Mutating a minibinder against Tail protein

Tail protein target sequence: MSQAKARIAIETKLAAWAKARNPVLPAFFGIQKADVTKPVYIHGYLLPASARTECLQGDEITYLGLYQVTISCDPSQSISVAESIISEIQSVFPVDSDLGDPLFNGSITDAVEQGPTIVDNSRYNVPVTIPYRGVVST

Starting binder sequence: SYTEDDFRNASDLRAGLDRARELYRQGNYEEAEEIIYAAQSFIIESPEPLAYADVAEEFYELADEIKEAQN

A model of the two together, with the target as the first chain:
């Protein structure tokens, strides 16, 4: 239940930021098929193996997890394109920032981290992770 | 096929979920995924996306089931 809230909160912020970019950054989420004809796009999804639920005394449930954004670039793109996108995502999700909703006390728990670049399908793909926490009262 | 314009409220989302589950049961994963994608787009673009958290979770669970069925 509340992992869905964290996912929605993160994806809403990513979508708003991506649409506000000039040029617009194509963004795809979850099972959406990315349009690989785009020179640059992002694909975000919740990492299921990283999601945990802790039950605290007093009818609170704490949720921990990682959301991954893969920045996909065709080979013609400078690495500086991906580096700019990483920096912007870090600005969208600063450490300790509020994912905010009265029913979901979500926050960013650590810096957005860049993972190793993966070359696949004649594109280079830079994964970044967004660590989060949420606390929900029952 | 479905687009985010096919949804206006939680009742429409629930109806779409029922249809996607039916398609999943029939093995029609592509059409089920189209509904899930359209529902996700509607929710993300809504003025109050978190108001749909309950039905969204059921869509996410169905998407996971479809992914597992294709592996």
């Amino acid at each position: 239940m509340s992992q869905a809230k964290a996912r929605i909160a993160i994806e809403t912020k990513l979508a708003a930021w991506a649409k506000a970019r000039n040029p617009v950054l194509p963004a795809f989420f979850g099972i959406q098929k990315a349009d690989v004809t785009k020179p640059v796009y992002i694909h975000g999804y919740l990492l299921p193996a990283s999601a945990r639920t802790e039950c605290l005394q007093g009818d609170e449930i704490t949720y921990l997890g990682l959301y991954q954004v893969t920045i996909s670039c065709d080979p013609s793109q400078s690495i500086s394109v991906a580096e700019s996108i990483i920096s912007e995502i870090q600005s969208v999700f600063p450490v300790d920032s509020d994912l905010g909703d009265p029913l979901f006390n979500g926050s960013i728990t650590d810096a957005v981290e860049q993972g190793p670049t993966i070359v696949d399908n004649s594109r280079y793909n830079v994964p970044v992770t967004i660590p989060y926490r949420g606390v929900v009262s029952t | 096929s479905y687009t985010e314009d096919d949804f206006r409220n939680a009742s429409d989302l629930r109806a779409g979920l029922d249809r996607a589950r039916e398609l999943y049961r029939q093995g029609n994963y592509e059409e089920a995924e189209e509904i899930i994608y359209a529902a996700q787009s509607f929710i993300i673009e809504s003025p109050e996306p978190l108001a749909y958290a309950d039905v969204a979770e059921e869509f996410y669970e169905l998407a996971d089931e479809i992914k597992e069925a294709q592996n």

Every structure here was computed, and every effect on binding was judged from those models rather than measured.

1. I43->M and A53->L, when placed together in the starting binder, shifted predicted binding sharply for the worse. I43, in the binder's second helix, had rested against target I8, and A53, in the following loop, against target K5. The mutant could not be placed reliably on the target, so its contacts were unknown. A longer or bulkier side chain may have crowded a close fit, but neither mutation could be blamed alone. The starting design remained the incumbent.

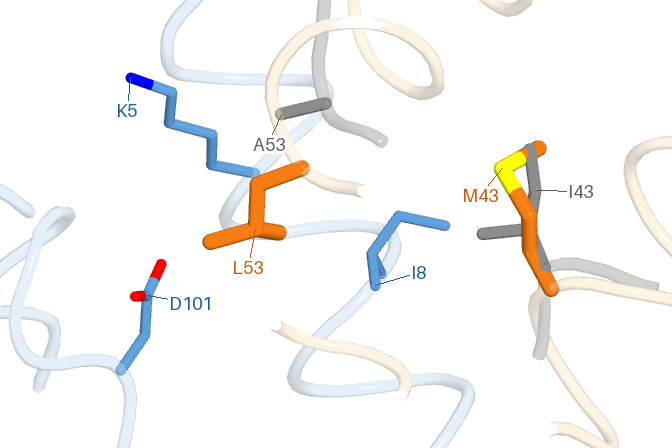
I43->M and A53->L with target K5, I8 and D101, showing old side chains in gray, new ones in orange and target residues in blue. The close-ups each come from a single predicted structure, whose polar contacts are dashed; the text goes by what most predictions agree on, which may be fewer bonds.

2. With E33->M engineered into the binder, the target was predicted to find it a looser partner. E33, in helix 2, had leaned on target I31. Methionine would seem a natural neighbor for isoleucine, yet the modelled binding mode became uncertain, and the contacts offered no explanation. E33 was retained.

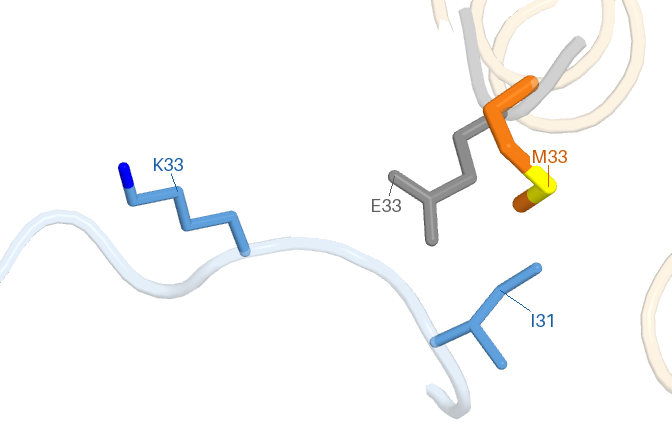
E33->M with target I31 and K33.

3. The next change was Q40->E, and the predicted outcome was an improvement. In helix 2, Q40 had hydrogen-bonded to target E11 and lain against target F29. E40 instead formed a salt bridge with target R7. Glutamate has about the reach of glutamine but adds a negative charge, and pairing it with arginine probably outweighed the contacts given up. This mutant became the incumbent.

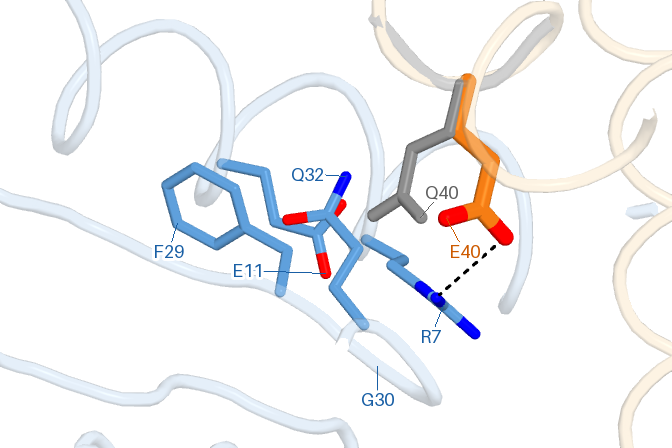
Q40->E with target R7, E11, F29, G30 and Q32.

4. Y37->K with A63->L appeared to impair modelled binding severely. Y37, in helix 2, had hydrogen-bonded to the backbone of target I31 and covered target I31 and Q32, while A63 met the same isoleucine from helix 3. No trustworthy complex emerged. Lysine's charge or leucine's bulk may have suited this target loop poorly, and the pair was dropped.

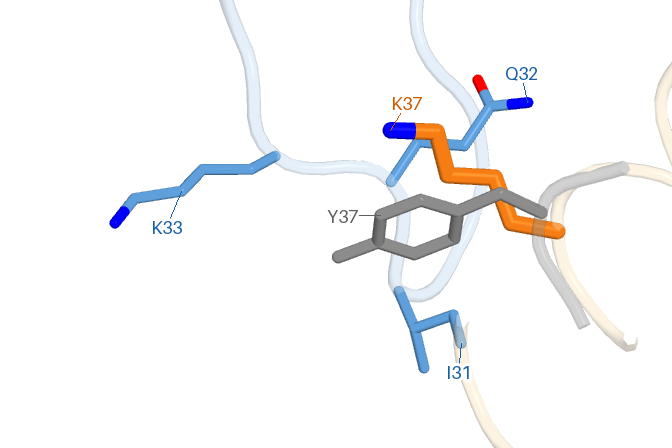
Y37->K with target I31, Q32 and K33.

5. Placed in the incumbent, I36->L and E57->Y moved predicted binding far in the unfavorable direction. I36, in helix 2, had sat against target I31. E57, in helix 3, had hydrogen-bonded to the backbone of target M1 and touched target A4. The mutant's placement was uncertain, so reshaped packing and a lost polar contact were both only possibilities. Neither mutation was kept.

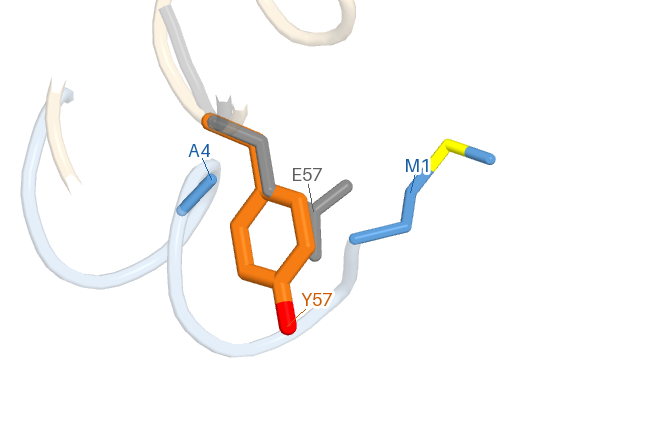
E57->Y with target M1 and A4, the mutant overlaid on the earlier design's pose.

6. Given a binder carrying K67->E, the target was expected to find it an essentially unchanged partner. K67, in helix 3, had made no lasting contact, and E67 only grazed target I31. The position seemed too peripheral for a charge reversal to matter, and the incumbent stood.

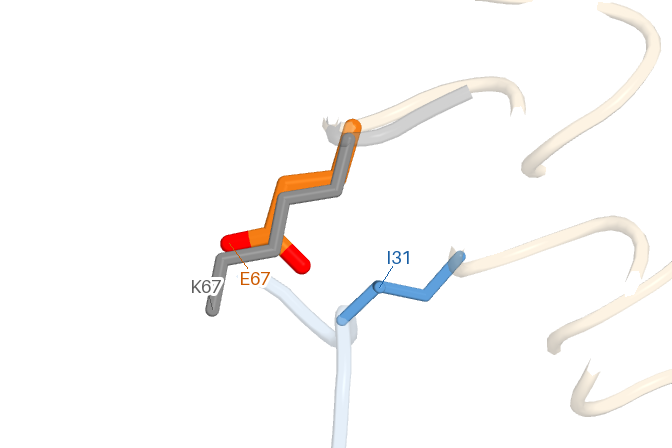
K67->E with target I31.

7. The binder next received P49->Q, and the result was a steep decline in predicted binding. P49, in the loop between helices 2 and 3, had only brushed target I8 and T12, yet without it no dependable binding mode was found. Such light contacts hardly explained the loss; proline's constrained backbone may have held the loop in shape. P49 stayed.

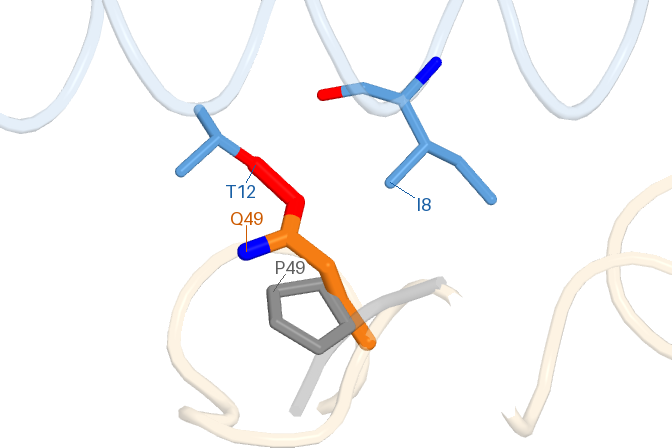
P49->Q with target I8 and T12.

8. E45->T with I66->L appeared to improve computed binding. E45, in helix 2, had formed a salt bridge with target K19, whereas T45 made no persistent contact. Position 66, in helix 3, had no steady partner before or after. Elsewhere, binder P49 settled more fully against target T12. A small adjustment of the loop may have helped, but the contacts did not show which mutation mattered. Both entered the new incumbent, alongside E40.

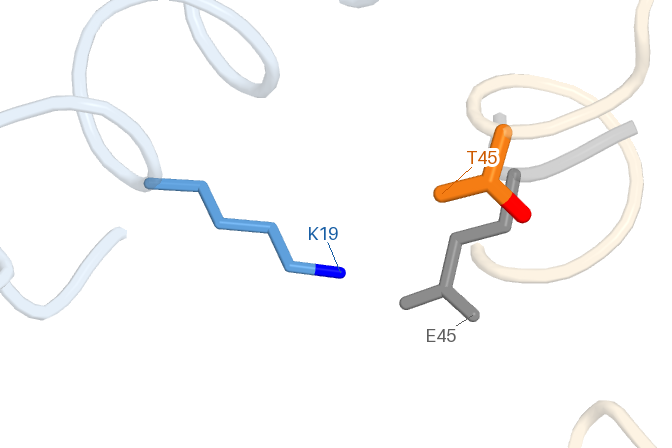
E45->T with target K19.

9. K67->E, when placed in this newer incumbent, left predicted binding about where it was. Lysine and glutamate each just skimmed target I31, whose uncharged side chain gave little reason to prefer either charge. The mutation was not adopted.

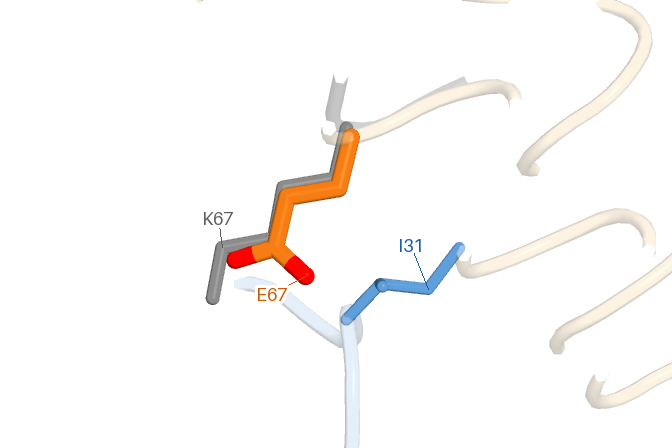
K67->E in the newer background, with target I31.

10. With A53->S built in, the binder was predicted to be neither a noticeably tighter nor a looser partner. Serine lay against target K5 just as alanine had. This loop position apparently had room for a hydroxyl but gained nothing from it, and A53 was kept.

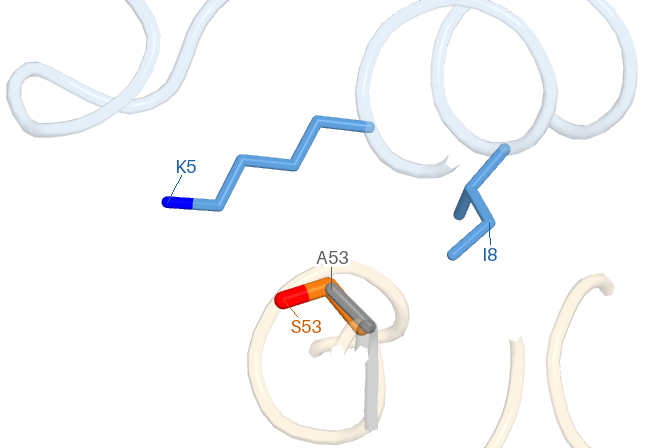
A53->S with target K5 and I8.

11. The following change was E40->R, and predicted binding fell heavily. E40 had been paired with target R7, and the mutant found no well-defined position on the target. Arginine probably replaced an attraction with repulsion between positive charges, while also demanding more room. The incumbent was unchanged.

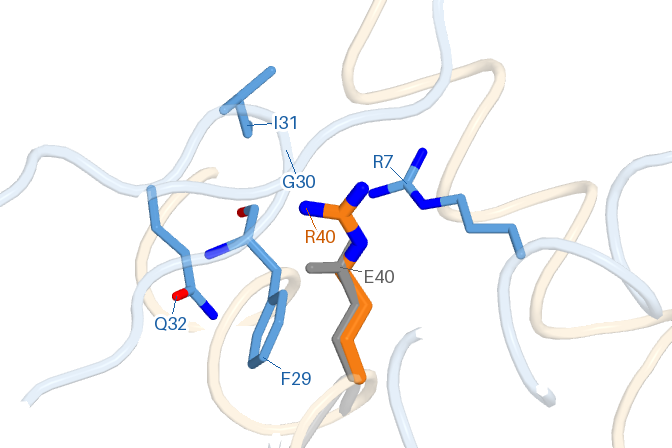
E40->R with target R7, F29, G30, I31 and Q32, the mutant overlaid on the earlier design's pose.

12. I43->A appeared to weaken modelled binding greatly. I43 had made a hydrophobic contact with I8 on the target's helix, and with alanine the complex could not be modelled with confidence. A lone methyl group probably fell short of target I8, leaving a gap in the interface. I43 was retained.

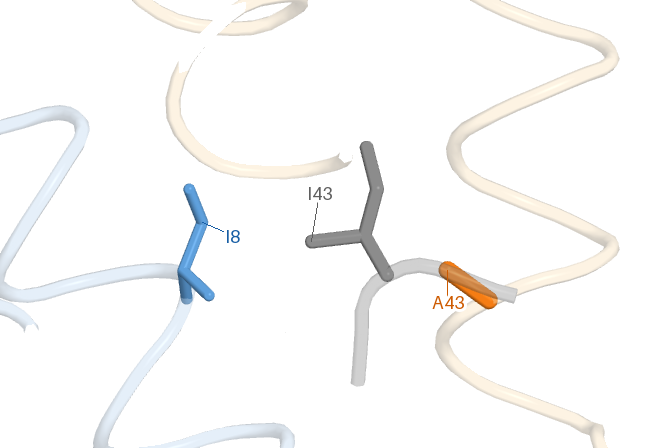
I43->A with target I8.

13. P49->F and Y60->D, introduced together, shifted predicted binding very unfavorably. P49 had rested on target I8 and T12, while Y60, in helix 3, had spread across target A4, R7 and I8. The mutant gave no reliable arrangement to inspect. Adding a ring to the loop, removing one from the helix, or both could have spoiled the fit, and the pair was discarded.

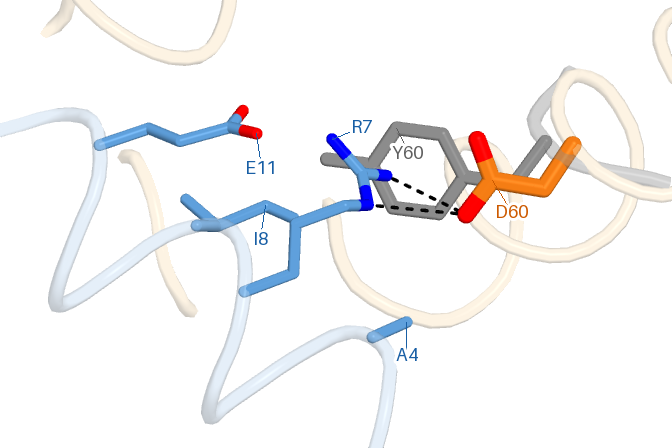
Y60->D from the double mutant, with target A4, R7, I8 and E11.

14. With Y60->D alone, the target was predicted to find the binder a looser partner. D60 formed a salt bridge with target R7 but gave up tyrosine's broad packing. Binder A56 also lost its contact with target I8, and binder Y37 lost its hydrogen bond and packing with target I31. The new charge pair apparently could not replace a ring that helped seat the wider interface, so Y60 stayed. The loss was milder than in mutant 13, suggesting that P49->F had added harm there.

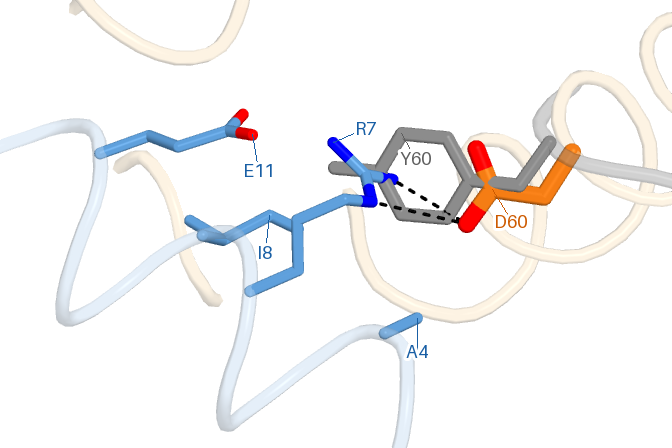
Y60->D alone, with target A4, R7, I8 and E11.

15. Two changes were then made, E33->L and Y60->E, and the outcome was a large predicted decline. L33 nestled against target I31, where E33 had only grazed target I31 and K33. E60 traded tyrosine's packing for a salt bridge with target R7, as aspartate had. That parallel made the missing ring a plausible cause, although neither mutation was tested alone. Both were rejected.

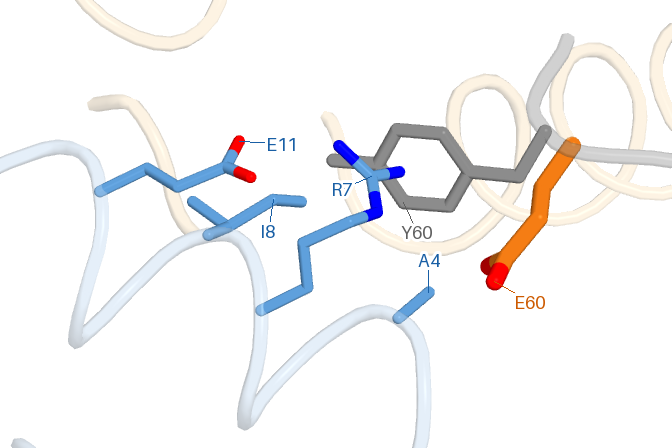
Y60->E with target A4, R7, I8 and E11.

16. E40->D appeared to damage computed binding badly. The salt bridge with target R7 disappeared, and D40 sat near the similarly negative target E11. Aspartate is one methylene shorter than glutamate, so it probably felt the repulsion without reaching the compensating arginine. Length seemed to matter as well as charge, and E40 was kept.

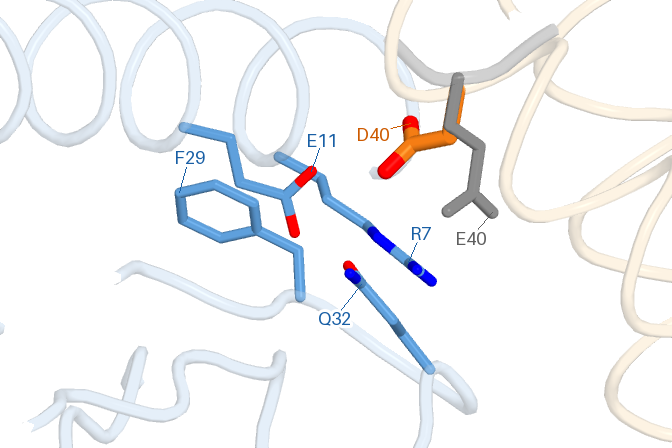
E40->D with target R7, E11, F29 and Q32.

17. I44->N and Y60->I, when placed in the incumbent, made predicted binding far poorer. I44, in helix 2, had lain against target A15 and F29, and Y60 against target A4, R7 and I8. The mutant's binding mode was unresolved. Polar asparagine may have suited a hydrophobic patch badly, and isoleucine may have covered less surface than tyrosine, but their effects could not be separated. The incumbent held.

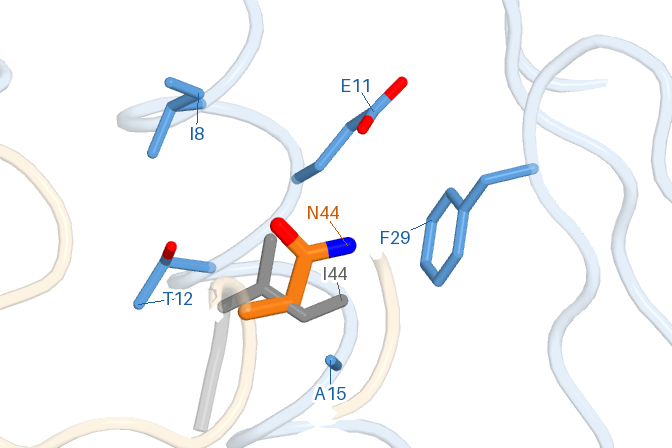
I44->N with target I8, E11, T12, A15 and F29.

18. With Y37->G engineered in, the target was predicted to find the binder a much tighter partner. Y37 had hydrogen-bonded to the backbone of target I31 and K33 and pressed against target I31 and Q32. G37 instead used its own backbone to hydrogen-bond to target Q32, and binder S41 gained a hydrogen bond to the same residue. Binder E40 now touched target F29, although it also lay near the like charge of target E11. Glycine is usually costly in a helix, but removing the ring probably let helix 2 approach the target loop more closely. This mutant became the incumbent.

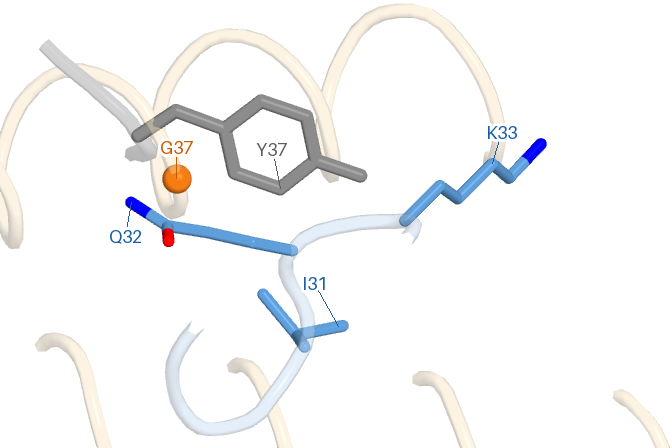
Y37->G with target I31, Q32 and K33.

19. The binder then received P49->W, and the outcome was a marked fall in predicted binding, leaving it far behind the incumbent. Proline had rested on target T12, whereas tryptophan reached target I8, A9 and T12. Neighboring binder L50, however, lost its hold on target K5 and I8. The large ring seemed to win its contacts by displacing a more useful neighbor, and P49 was retained.

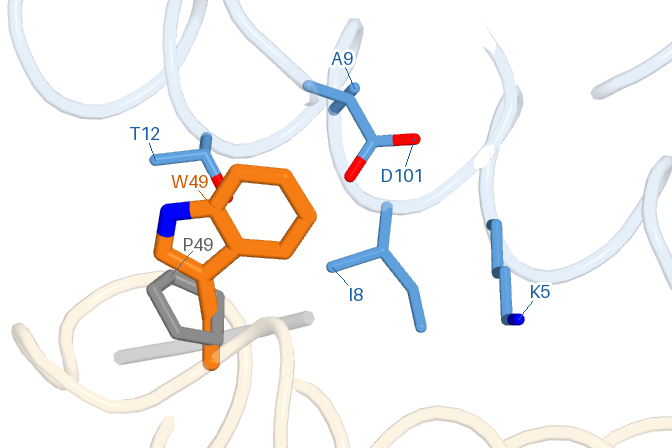
P49->W with target K5, I8, A9, T12 and D101.

The best design overall was mutant 18, which carried Y37->G, Q40->E, E45->T and I66->L. Its interface was modelled with confidence, and its predicted binding was far better than that of the starting design.

Final binder sequence: SYTEDDFRNASDLRAGLDRARELYRQGNYEEAEEIIGAAESFIITSPEPLAYADVAEEFYELADELKEAQN

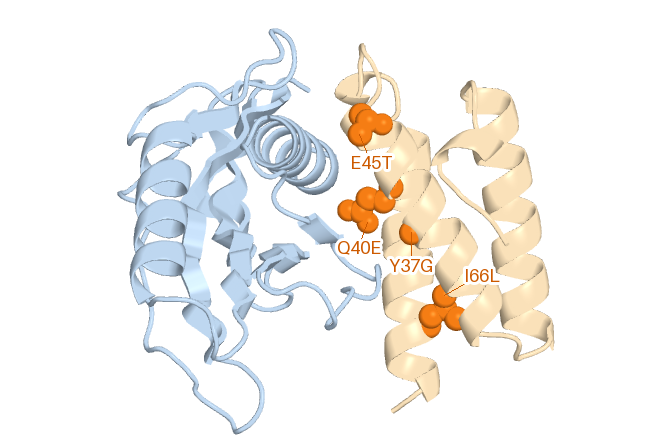
The whole final complex, with the target in pale blue, the binder in pale orange and side chains that differ from the start as orange spheres.

Along the target's helix, the predictions favored well-fitted hydrophobic and aromatic side chains. Binder I43, L50, A56 and Y60 gathered around target I8, while binder I44 covered target E11, A15 and F29. Single mutations supported isoleucine at 43 and tyrosine at 60, whereas the case for the others rested mainly on their contacts. The binder's loop fared best with proline at 49 and accepted alanine or serine at 53. The clearest preference for charge was glutamate at 40, long enough to reach target R7, while charge at 67 made little difference.

At the target's loop, the predictions favored glycine at binder position 37, whose backbone joined S41 in hydrogen-bonding to target Q32. Binder E33, I36, A63 and L66 surrounded target I31, and binder E30 paired with target K33. The models argued against shortening or reversing the acid at 40, trimming I43 to alanine, putting methionine at 33, replacing P49 with a larger residue, or trading the ring of Y60 for a salt bridge.